# Fitting an antibody Fv to a HicA family toxin

A surface that mixes arginines and lysines with hydrophobic side chains poses a chemical problem: a binder must cover the greasy parts while compensating any charges it takes out of water. The site considered here, on a type II toxin-antitoxin system HicA family toxin, is such a surface.

Target sequence: MPKLGPISLRVFIARMKKFGFAGPHQEGKHPYMVKETVTLTVPNPHDGEISQDLLIRLLRQAGITRAEWMNWEG

Starting Fv: VH: QVQLVQSGAEVKKPGSSVKVSCKASGYTSDYPFLHWVRQAPGQGLEWMGEILISLGLTDYNQRFKGRVTITADESTSTAYMELSSLRSEDTAVYYCARPGEENRLGISIWGQGTLVTVSS VL: DIVMTQTPLSLSVTPGQPASISCRSSQSFEDIVGGSLLHWYLQKPGQSPQLLIYEASNRASGVPDRFSGSGSGTDFTLKISRVEAEDVGVYYCMQSAGKSITFGQGTKLEIK

Backbone model:
């Protein structure tokens, strides 16, 4: 089973849109994506990558399980 | 329906800079990234970088870091790539490109290319 | 950077015959999200690249069904079941999974 690894912002945003999030939008200091009542702050990743630790936290905030994320078929 | 139309060919001297524009026309997709790719004569394709248009966030190929600046102006639907400190090896066709609606990580929409010639 | 290695670098094919192009990556794409973020392009003489196959096996809109892609992990293949004269050009694989996007060196296809 592939492990949860660092990803580019490009891959993160594409996957979040497939999970039904809209955006990213920016109205304040921090850009965000939104699905229904859930708002997810979009990271400003160092060198265009989102670390494994940050990804875990983002998925928790988004209500996406590791299994759902890793079982992605596109 | 979405088309990317680039600015015209340029002839530049070594040490100068070039700024190539890329204007989107027609319907635009909800996918926020635009890419720049170049191709030297007789050579392959080389990714230079990308911009997340809505946020102005960029990421660059390390080989160009410090020389490439990618920007976008949403009000005119135009992106720009500026390459500084030009050398003869920067002679290439420069493409802007972006994903289509159904294949968000495959780059399916390409500009016509802009030839930049660097010569003394 | 993820290095993409294509074989062969050139190919000369009699019209109507099959052709096969291999692309190997220095890292597996399935470590991140599953699936394969590997794409194939054709650049015909004097033209911009055009997308043929996205995510290893999906044919882009308008691409004839004689083109197919397969593979996973680090090994990917583009196949043309019957080469036609309009298929001449340079074929590139590309990965979009890594920090930087990278292309293979290209495979020039010519008609014998």
């Amino acid at each position: 089973m592939p492990k949860l690894g660092p990803i580019s912002l490009r891959v993160f945003i594409a996957r979040m849109k497939k999970f039904g999030f809209a955006g990213p939008h920016q109205e304040g200091k921090h850009p965000y994506m939104v699905k229904e009542t859930v708002t997810l702050t979009v990271p400003n990743p160092h060198d265009g990558e989102i670390s494994q630790d940050l990804l875990i936290r983002l998925l928790r905030q988004a209500g996406i399980t590791r299994a759902e994320w890793m079982n992605w078929e596109g | 329906q979405v088309q990317l139309v680039q600015s015209g060919a340029e002839v530049k001297k070594p040490g100068s800079s070039v700024k190539v524009s890329c204007k989107a026309s027609g319907y635009t997709s909800d996918y926020p990234f635009l890419h720049w790719v170049r191709q030297a004569p007789g050579q392959g394709l080389e990714w230079m970088g990308e911009i997340l248009i809505s946020l102005g966030l960029t990421d660059y190929n390390q080989r160009f870091k410090g020389r490439v600046t990618i920007t976008a102006d949403e009000s005119t639907s135009t992106a720009y790539m500026e390459l500084s400190s030009l050398r003869s090896e920067d002679t290439a066709v420069y493409y802007c490109a972006r994903p289509g609606e159904e294949n968000r990580l495959g780059i399916s929409i390409w500009g016509q290319g802009t030839l930049v010639t660097v010569s003394s | 950077d993820i290095v993409m290695t294509q074989t062969p670098l050139s190919l000369s094919v009699t019209p109507g015959q099959p052709a096969s192009i291999s692309c190997r990556s220095s890292q597996s794409f399935e470590d991140i999200v599953g699936g394969s973020l590997l794409h194939w392009y054709l650049q015909k003489p004097g033209q911009s690249p055009q997308l043929l196959i996205y995510e290893a096996s999906n044919r882009a809109s308008g691409v004839p069904d004689r083109f197919s892609g397969s593979g996973s992990g680090t090994d990917f293949t583009l196949k043309i079941s019957r080469v036609e004269a309009e298929d001449v050009g340079v074929y590139y694989c590309m990965q979009s999974a890594g920090k930087s996007i990278t292309f293979g060196q290209g495979t020039k296809l010519e008609i014998k």

All structures are computed rather than measured, and every outcome comes from comparing modelled interfaces. Binder residues are marked HC (heavy chain) or LC (light chain), and unmarked residues belong to the target. Numbering runs sequentially along each chain and follows no antibody scheme. The starting Fv is the first lead.

## Variant 1: HC E to D at position 50, L to W at 55; LC V to D at 33, A to L at 97

HC E50 forms a salt bridge with R10, and HC L55 rests against P24, Q26 and P31. LC V33 contacts V11, while LC A97 grazes S8, R10 and V11.

In the model, these substitutions hurt binding badly. No reliable pose emerges. Shortening the acid that reaches R10 may contribute, but the effects cannot be separated.

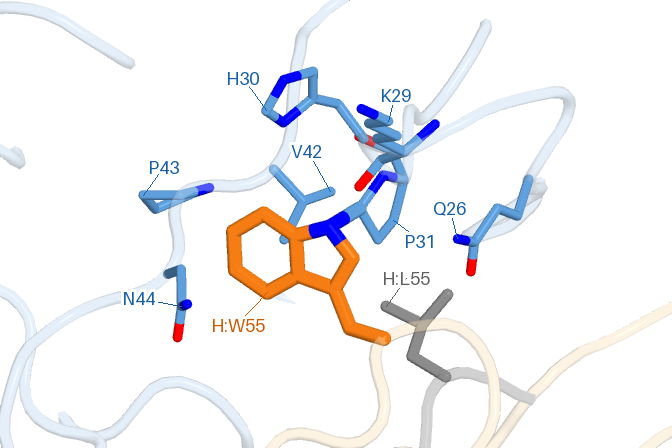
HC L to W at position 55 near Q26, P31 and N44, with the old side chain gray, the new one orange and target residues blue. In every panel, a dashed line is a polar contact in that particular model; a bond that most other predictions lack is treated as absent in the text.

## Variant 2: HC L to K at position 55; LC G to E at 34, K to R at 99

HC L55 lies against P24, Q26 and P31, and LC G34 skims R15, M70 and W72. LC K99 contacts D47 and E49, and its backbone hydrogen-bonds to R10.

With these substitutions, affinity will probably decrease. The lead stands, and the pose is too uncertain to explain the loss.

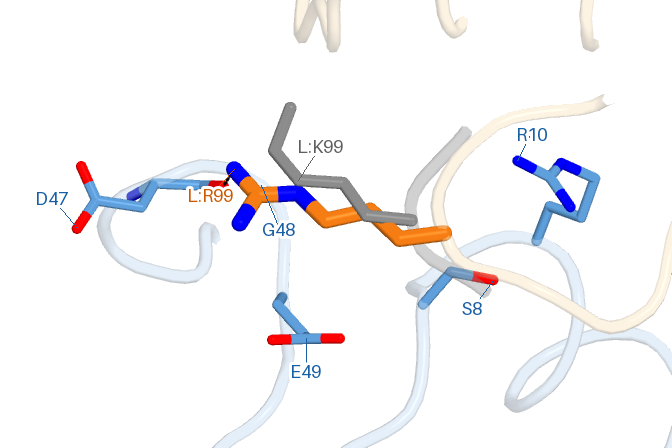
LC K to R at position 99 near R10, D47 and E49.

## Variant 3: HC P to Y at position 32, E to Y at 50, L to I at 55; LC S to I at 96

HC P32 brushes I13 and K17, and HC L55 meets P24, Q26 and P31. Both HC E50 and the LC S96 backbone engage R10.

This variant's predicted affinity is far lower than the current lead's. Its placement is unresolved, but tyrosine cannot supply the charge that pairs with R10, a plausible cost.

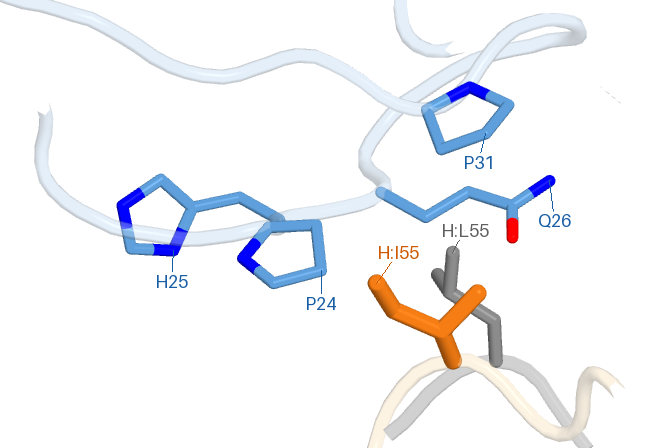
HC L to I at position 55, overlaid on the earlier pose beside P24, Q26 and P31.

## Variant 4: HC D to T at position 59, L to F at 105

HC D59 just reaches G48, while HC L105 in CDR-H3 covers R10, V11 and A14 on a target helix.

The pair neither helps nor hurts modelled binding appreciably and is not kept. HC F105 trades R10 for R15 and W72, HC T59 stays peripheral, and HC L57 gains N44. Gains and losses may cancel.

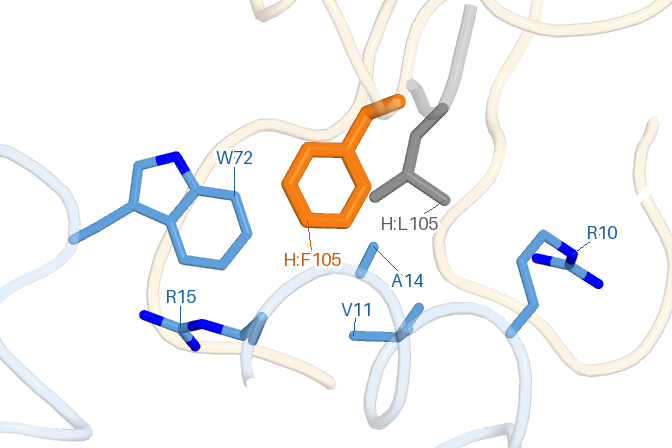
HC L to F at position 105 among R10, V11, A14, R15 and W72.

## Variant 5: HC L to K at position 55, R to D at 104; LC V to I at 33, G to E at 34

HC L55 contacts P24, Q26 and P31, and HC R104 lies against K17. LC V33 meets V11, and LC G34 skims R15, M70 and W72.

Affinity is expected to increase, and this variant becomes the current lead. HC D104 forms a salt bridge with K17, as does LC E55 with K18. HC K55 hydrogen-bonds to the K29 backbone, LC I33 adds R15 and W69, and the LC E34 backbone bonds to R15. Replacing repulsion with attraction at K17 probably helps, although no substitution is tested alone.

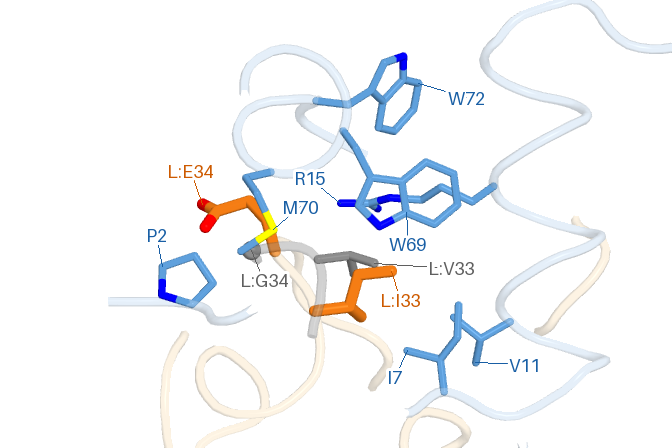
LC V to I at position 33 and G to E at 34 near V11, R15 and W69.

## Variant 6: HC D to I at position 104; LC K to R at 99

HC D104 touches A14 and pairs with K17. LC K99 engages R10, E49 and the D47 backbone.

Computed affinity appears far lower than the current lead's. There is no dependable pose, but removing the charge partner of K17 is a likely cause.

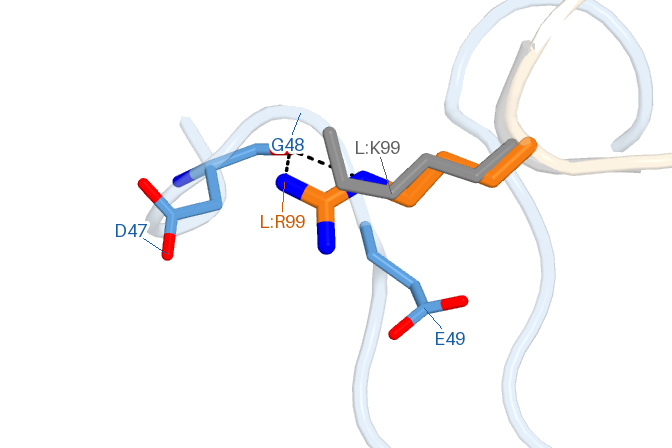
LC K to R at position 99 beside D47, G48 and E49.

## Variant 7: HC F to Y at position 33, L to M at 105; LC G to Y at 98, I to D at 101

All four original residues contact R10, LC G98 through its backbone. HC F33 also covers L9 and I13, and HC L105 covers A14.

Together, the substitutions greatly hurt predicted binding. The model settles on no clear arrangement, perhaps because the snug enclosure around R10 is disrupted.

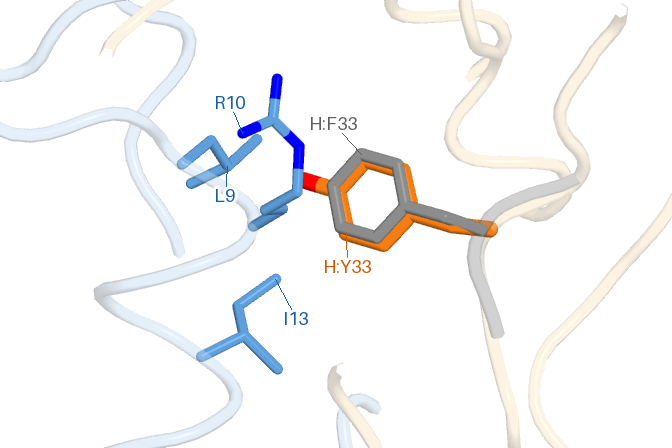
HC F to Y at position 33, overlaid on the earlier pose beside L9, R10 and I13.

## Variant 8: LC I to Y at position 33, E to D at 34

In CDR-L1, LC I33 touches V11, R15 and W69, and the LC E34 backbone bonds to R15.

After these substitutions, predicted affinity stays about level, so the lead remains. LC Y33 exchanges V11 for I7, and LC D34 forms a salt bridge with R15. That bridge may only repay the cost of displacing water.

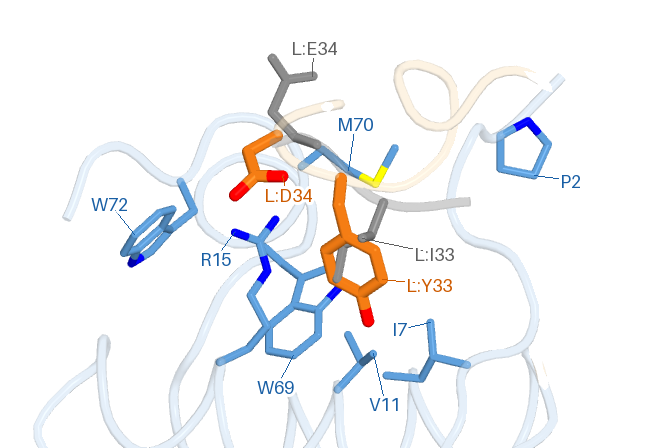
LC I to Y at position 33 and E to D at 34 near I7, V11, R15 and W69.

## Variant 9: HC D to E at position 104, L to I at 105; LC I to V at 33

HC D104 pairs with K17, HC L105 rests on R10 and A14, and LC I33 spans V11, R15 and W69.

Against the current lead, modelled affinity is far lower. HC E104 has no stable contact, HC I105 keeps only A14, and LC V33 only R15. Even with charge preserved, length and branching seem to matter.

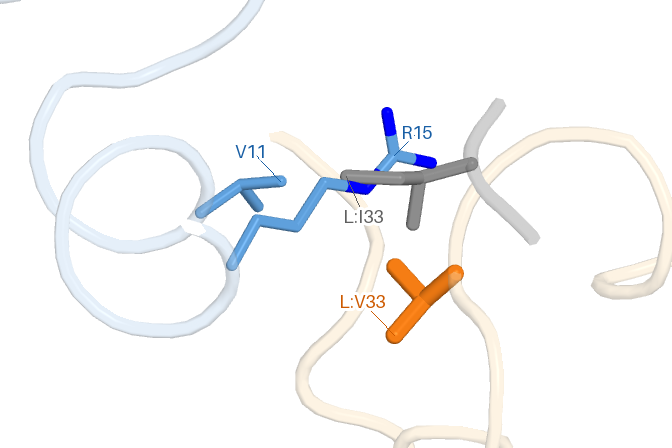
LC I to V at position 33 near V11 and R15, with the old binder overlaid on the new pose.

## Variant 10: HC D to R at position 59; LC D to E at 31, I to Y at 32

HC D59 contacts G48. LC D31 grazes M1 and K3, and LC I32 grazes K3, P6 and I7.

This combination hurts computed binding. LC E31 forms a salt bridge with K3, LC Y32 covers K3, G5 and P6, and HC R59 meets D47. However, HC E50 loses its packing against R10, and LC K99 its bond to D47. These losses may outweigh the peripheral gains.

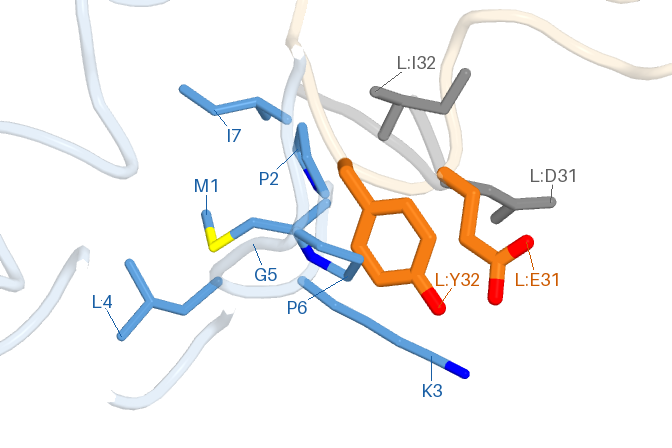
LC D to E at position 31 and I to Y at 32 beside K3, G5 and P6.

## Variant 11: HC D to L at position 59; LC D to N at 31

HC D59 sits against G48, while LC D31 only skims M1 and K3.

Affinity will probably stay put, and neither substitution is kept. HC L59 adds D47, and LC N31 makes no lasting contact. LC K99 swaps its D47 hydrogen bond for a salt bridge, and LC E34 loses its bond to R15, apparently an even trade.

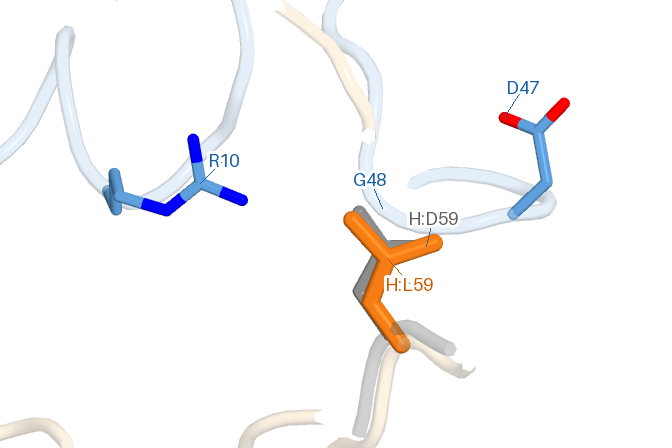
HC D to L at position 59 near R10, D47 and G48.

## Variant 12: HC L to D at position 105; LC S to N at 96

HC L105 covers R10 and A14, and the LC S96 backbone bonds to R10.

Predicted affinity falls far below the current lead's. LC N96 preserves the backbone bond, but HC D105 loses R10, and neighbouring HC D104 lets go of A14 and K17. A charge in this hydrophobic position may dislodge CDR-H3.

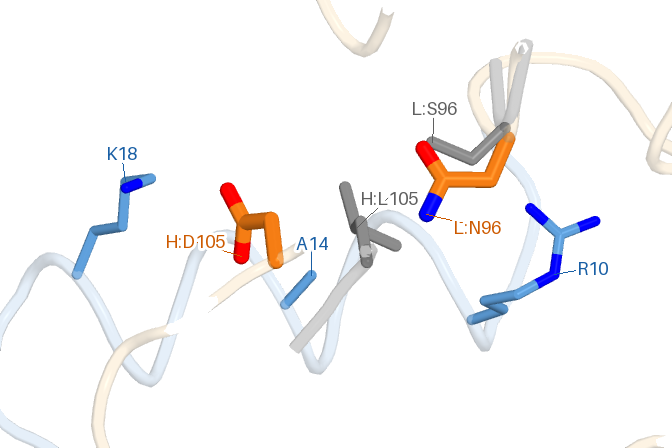
HC L to D at position 105 and LC S to N at 96 near R10, A14 and K18, with the old binder overlaid on the new pose.

## Variant 13: HC L to F at position 52; LC L to G at 37

HC L52 in CDR-H2 touches I13, and LC L37 touches V11.

The pair helps modelled binding and is carried forward. HC F52 spreads across L9, I13, P24, P31 and V42, while HC K55 gains hydrogen bonds to N44 and the V42 backbone. LC G37 gives up V11, and LC E34 its bond to R15. The ring plausibly fills a hydrophobic patch that leucine only partly covers.

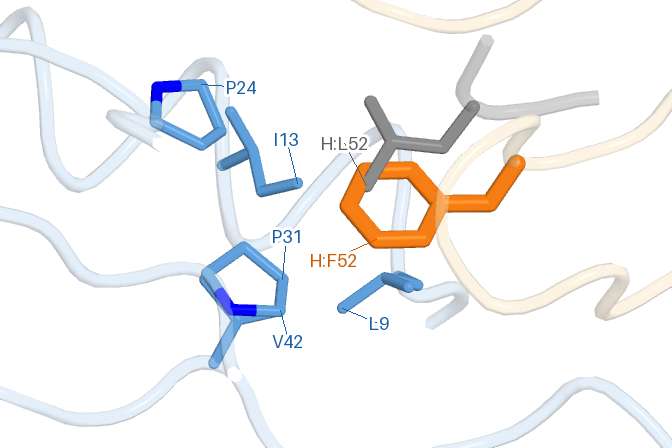
HC L to F at position 52 among L9, I13, P24, P31 and V42.

## Variant 14: HC Y to S at position 31; LC G to D at 35, K to R at 99

HC Y31 brushes K17, and LC G35 has no persistent contact. LC K99 bonds to R10 through its backbone and rests on E49.

With these substitutions, affinity is predicted to rise, giving a new lead. LC R99 keeps those contacts and adds a salt bridge with E49 and a hydrogen bond to the D47 backbone. The other two positions gain no contacts, so arginine is the likeliest contributor. Its presence in variants 2 and 6 suggests that any benefit depends on the accompanying residues.

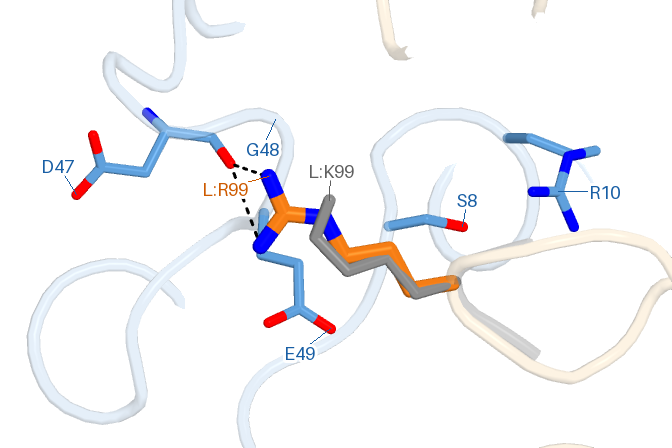
LC K to R at position 99 alongside R10, D47 and E49.

## Variant 15: HC D to S at position 30, D to S at 104; LC I to F at 33

HC D30 holds K17 through a backbone hydrogen bond, and HC D104 holds it through a salt bridge. LC I33 contacts V11.

Computed affinity appears lower than the current lead's. HC S30 disengages, HC S104 merely grazes A14 and K17, and LC F33 shifts to R15 and K18. The loosened hold on K17 probably contributes.

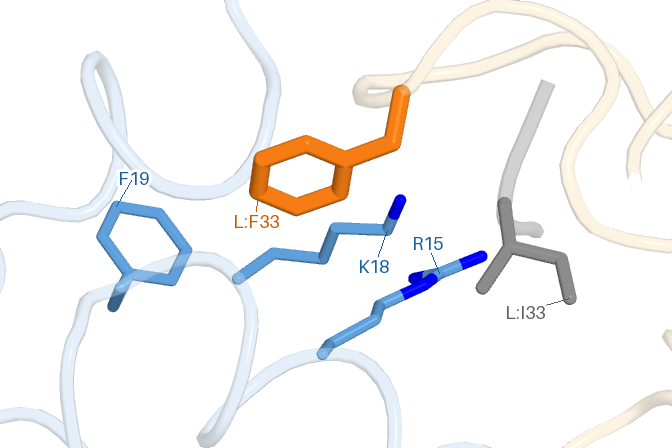
LC I to F at position 33 near R15, K18 and F19, with the old binder overlaid on the new pose.

## What this target wants from a binder

The best design is variant 14, which also carries the substitutions of variants 5 and 13. Its predicted binding is far better than the starting Fv's.

Final Fv: VH: QVQLVQSGAEVKKPGSSVKVSCKASGYTSDSPFLHWVRQAPGQGLEWMGEIFISKGLTDYNQRFKGRVTITADESTSTAYMELSSLRSEDTAVYYCARPGEENDLGISIWGQGTLVTVSS VL: DIVMTQTPLSLSVTPGQPASISCRSSQSFEDIIEDSGLHWYLQKPGQSPQLLIYEASNRASGVPDRFSGSGSGTDFTLKISRVEAEDVGVYYCMQSAGRSITFGQGTKLEIK

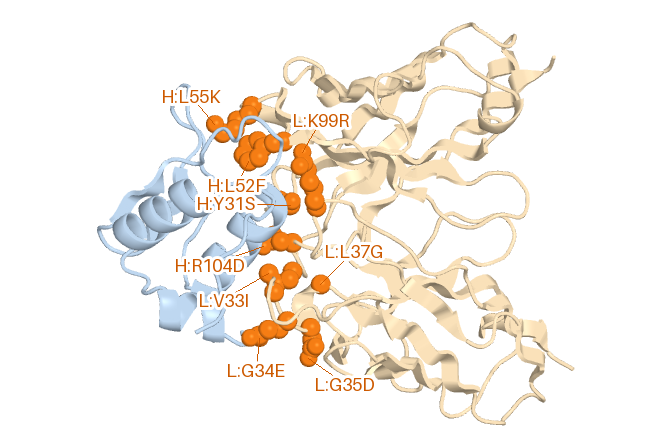
The final complex, with the target pale blue, the binder pale orange and side chains that differ from the start as orange spheres.

The predictions favor enclosing R10 with glutamate at HC 50, hydrophobic side chains at HC 33, HC 105 and LC 101, and backbone hydrogen bonds from LC 96, 98 and 99. Nearby, they favor complementary charges: aspartate at HC 104 for K17, glutamate at LC 55 for K18 and, in this setting, arginine at LC 99 for E49. Phenylalanine at HC 52 suits the patch of L9, I13, P31 and V42, with lysine at HC 55 hydrogen-bonding alongside, while isoleucine at LC 33 covers V11.

The predictions disfavor combinations that replace HC E50 or HC D104, even with another acid, or that put a charge at HC 105. Extra contacts from HC 59, LC 31 and LC 32 bring no computed gain. Because substitutions always come in groups, each positional preference remains an inference.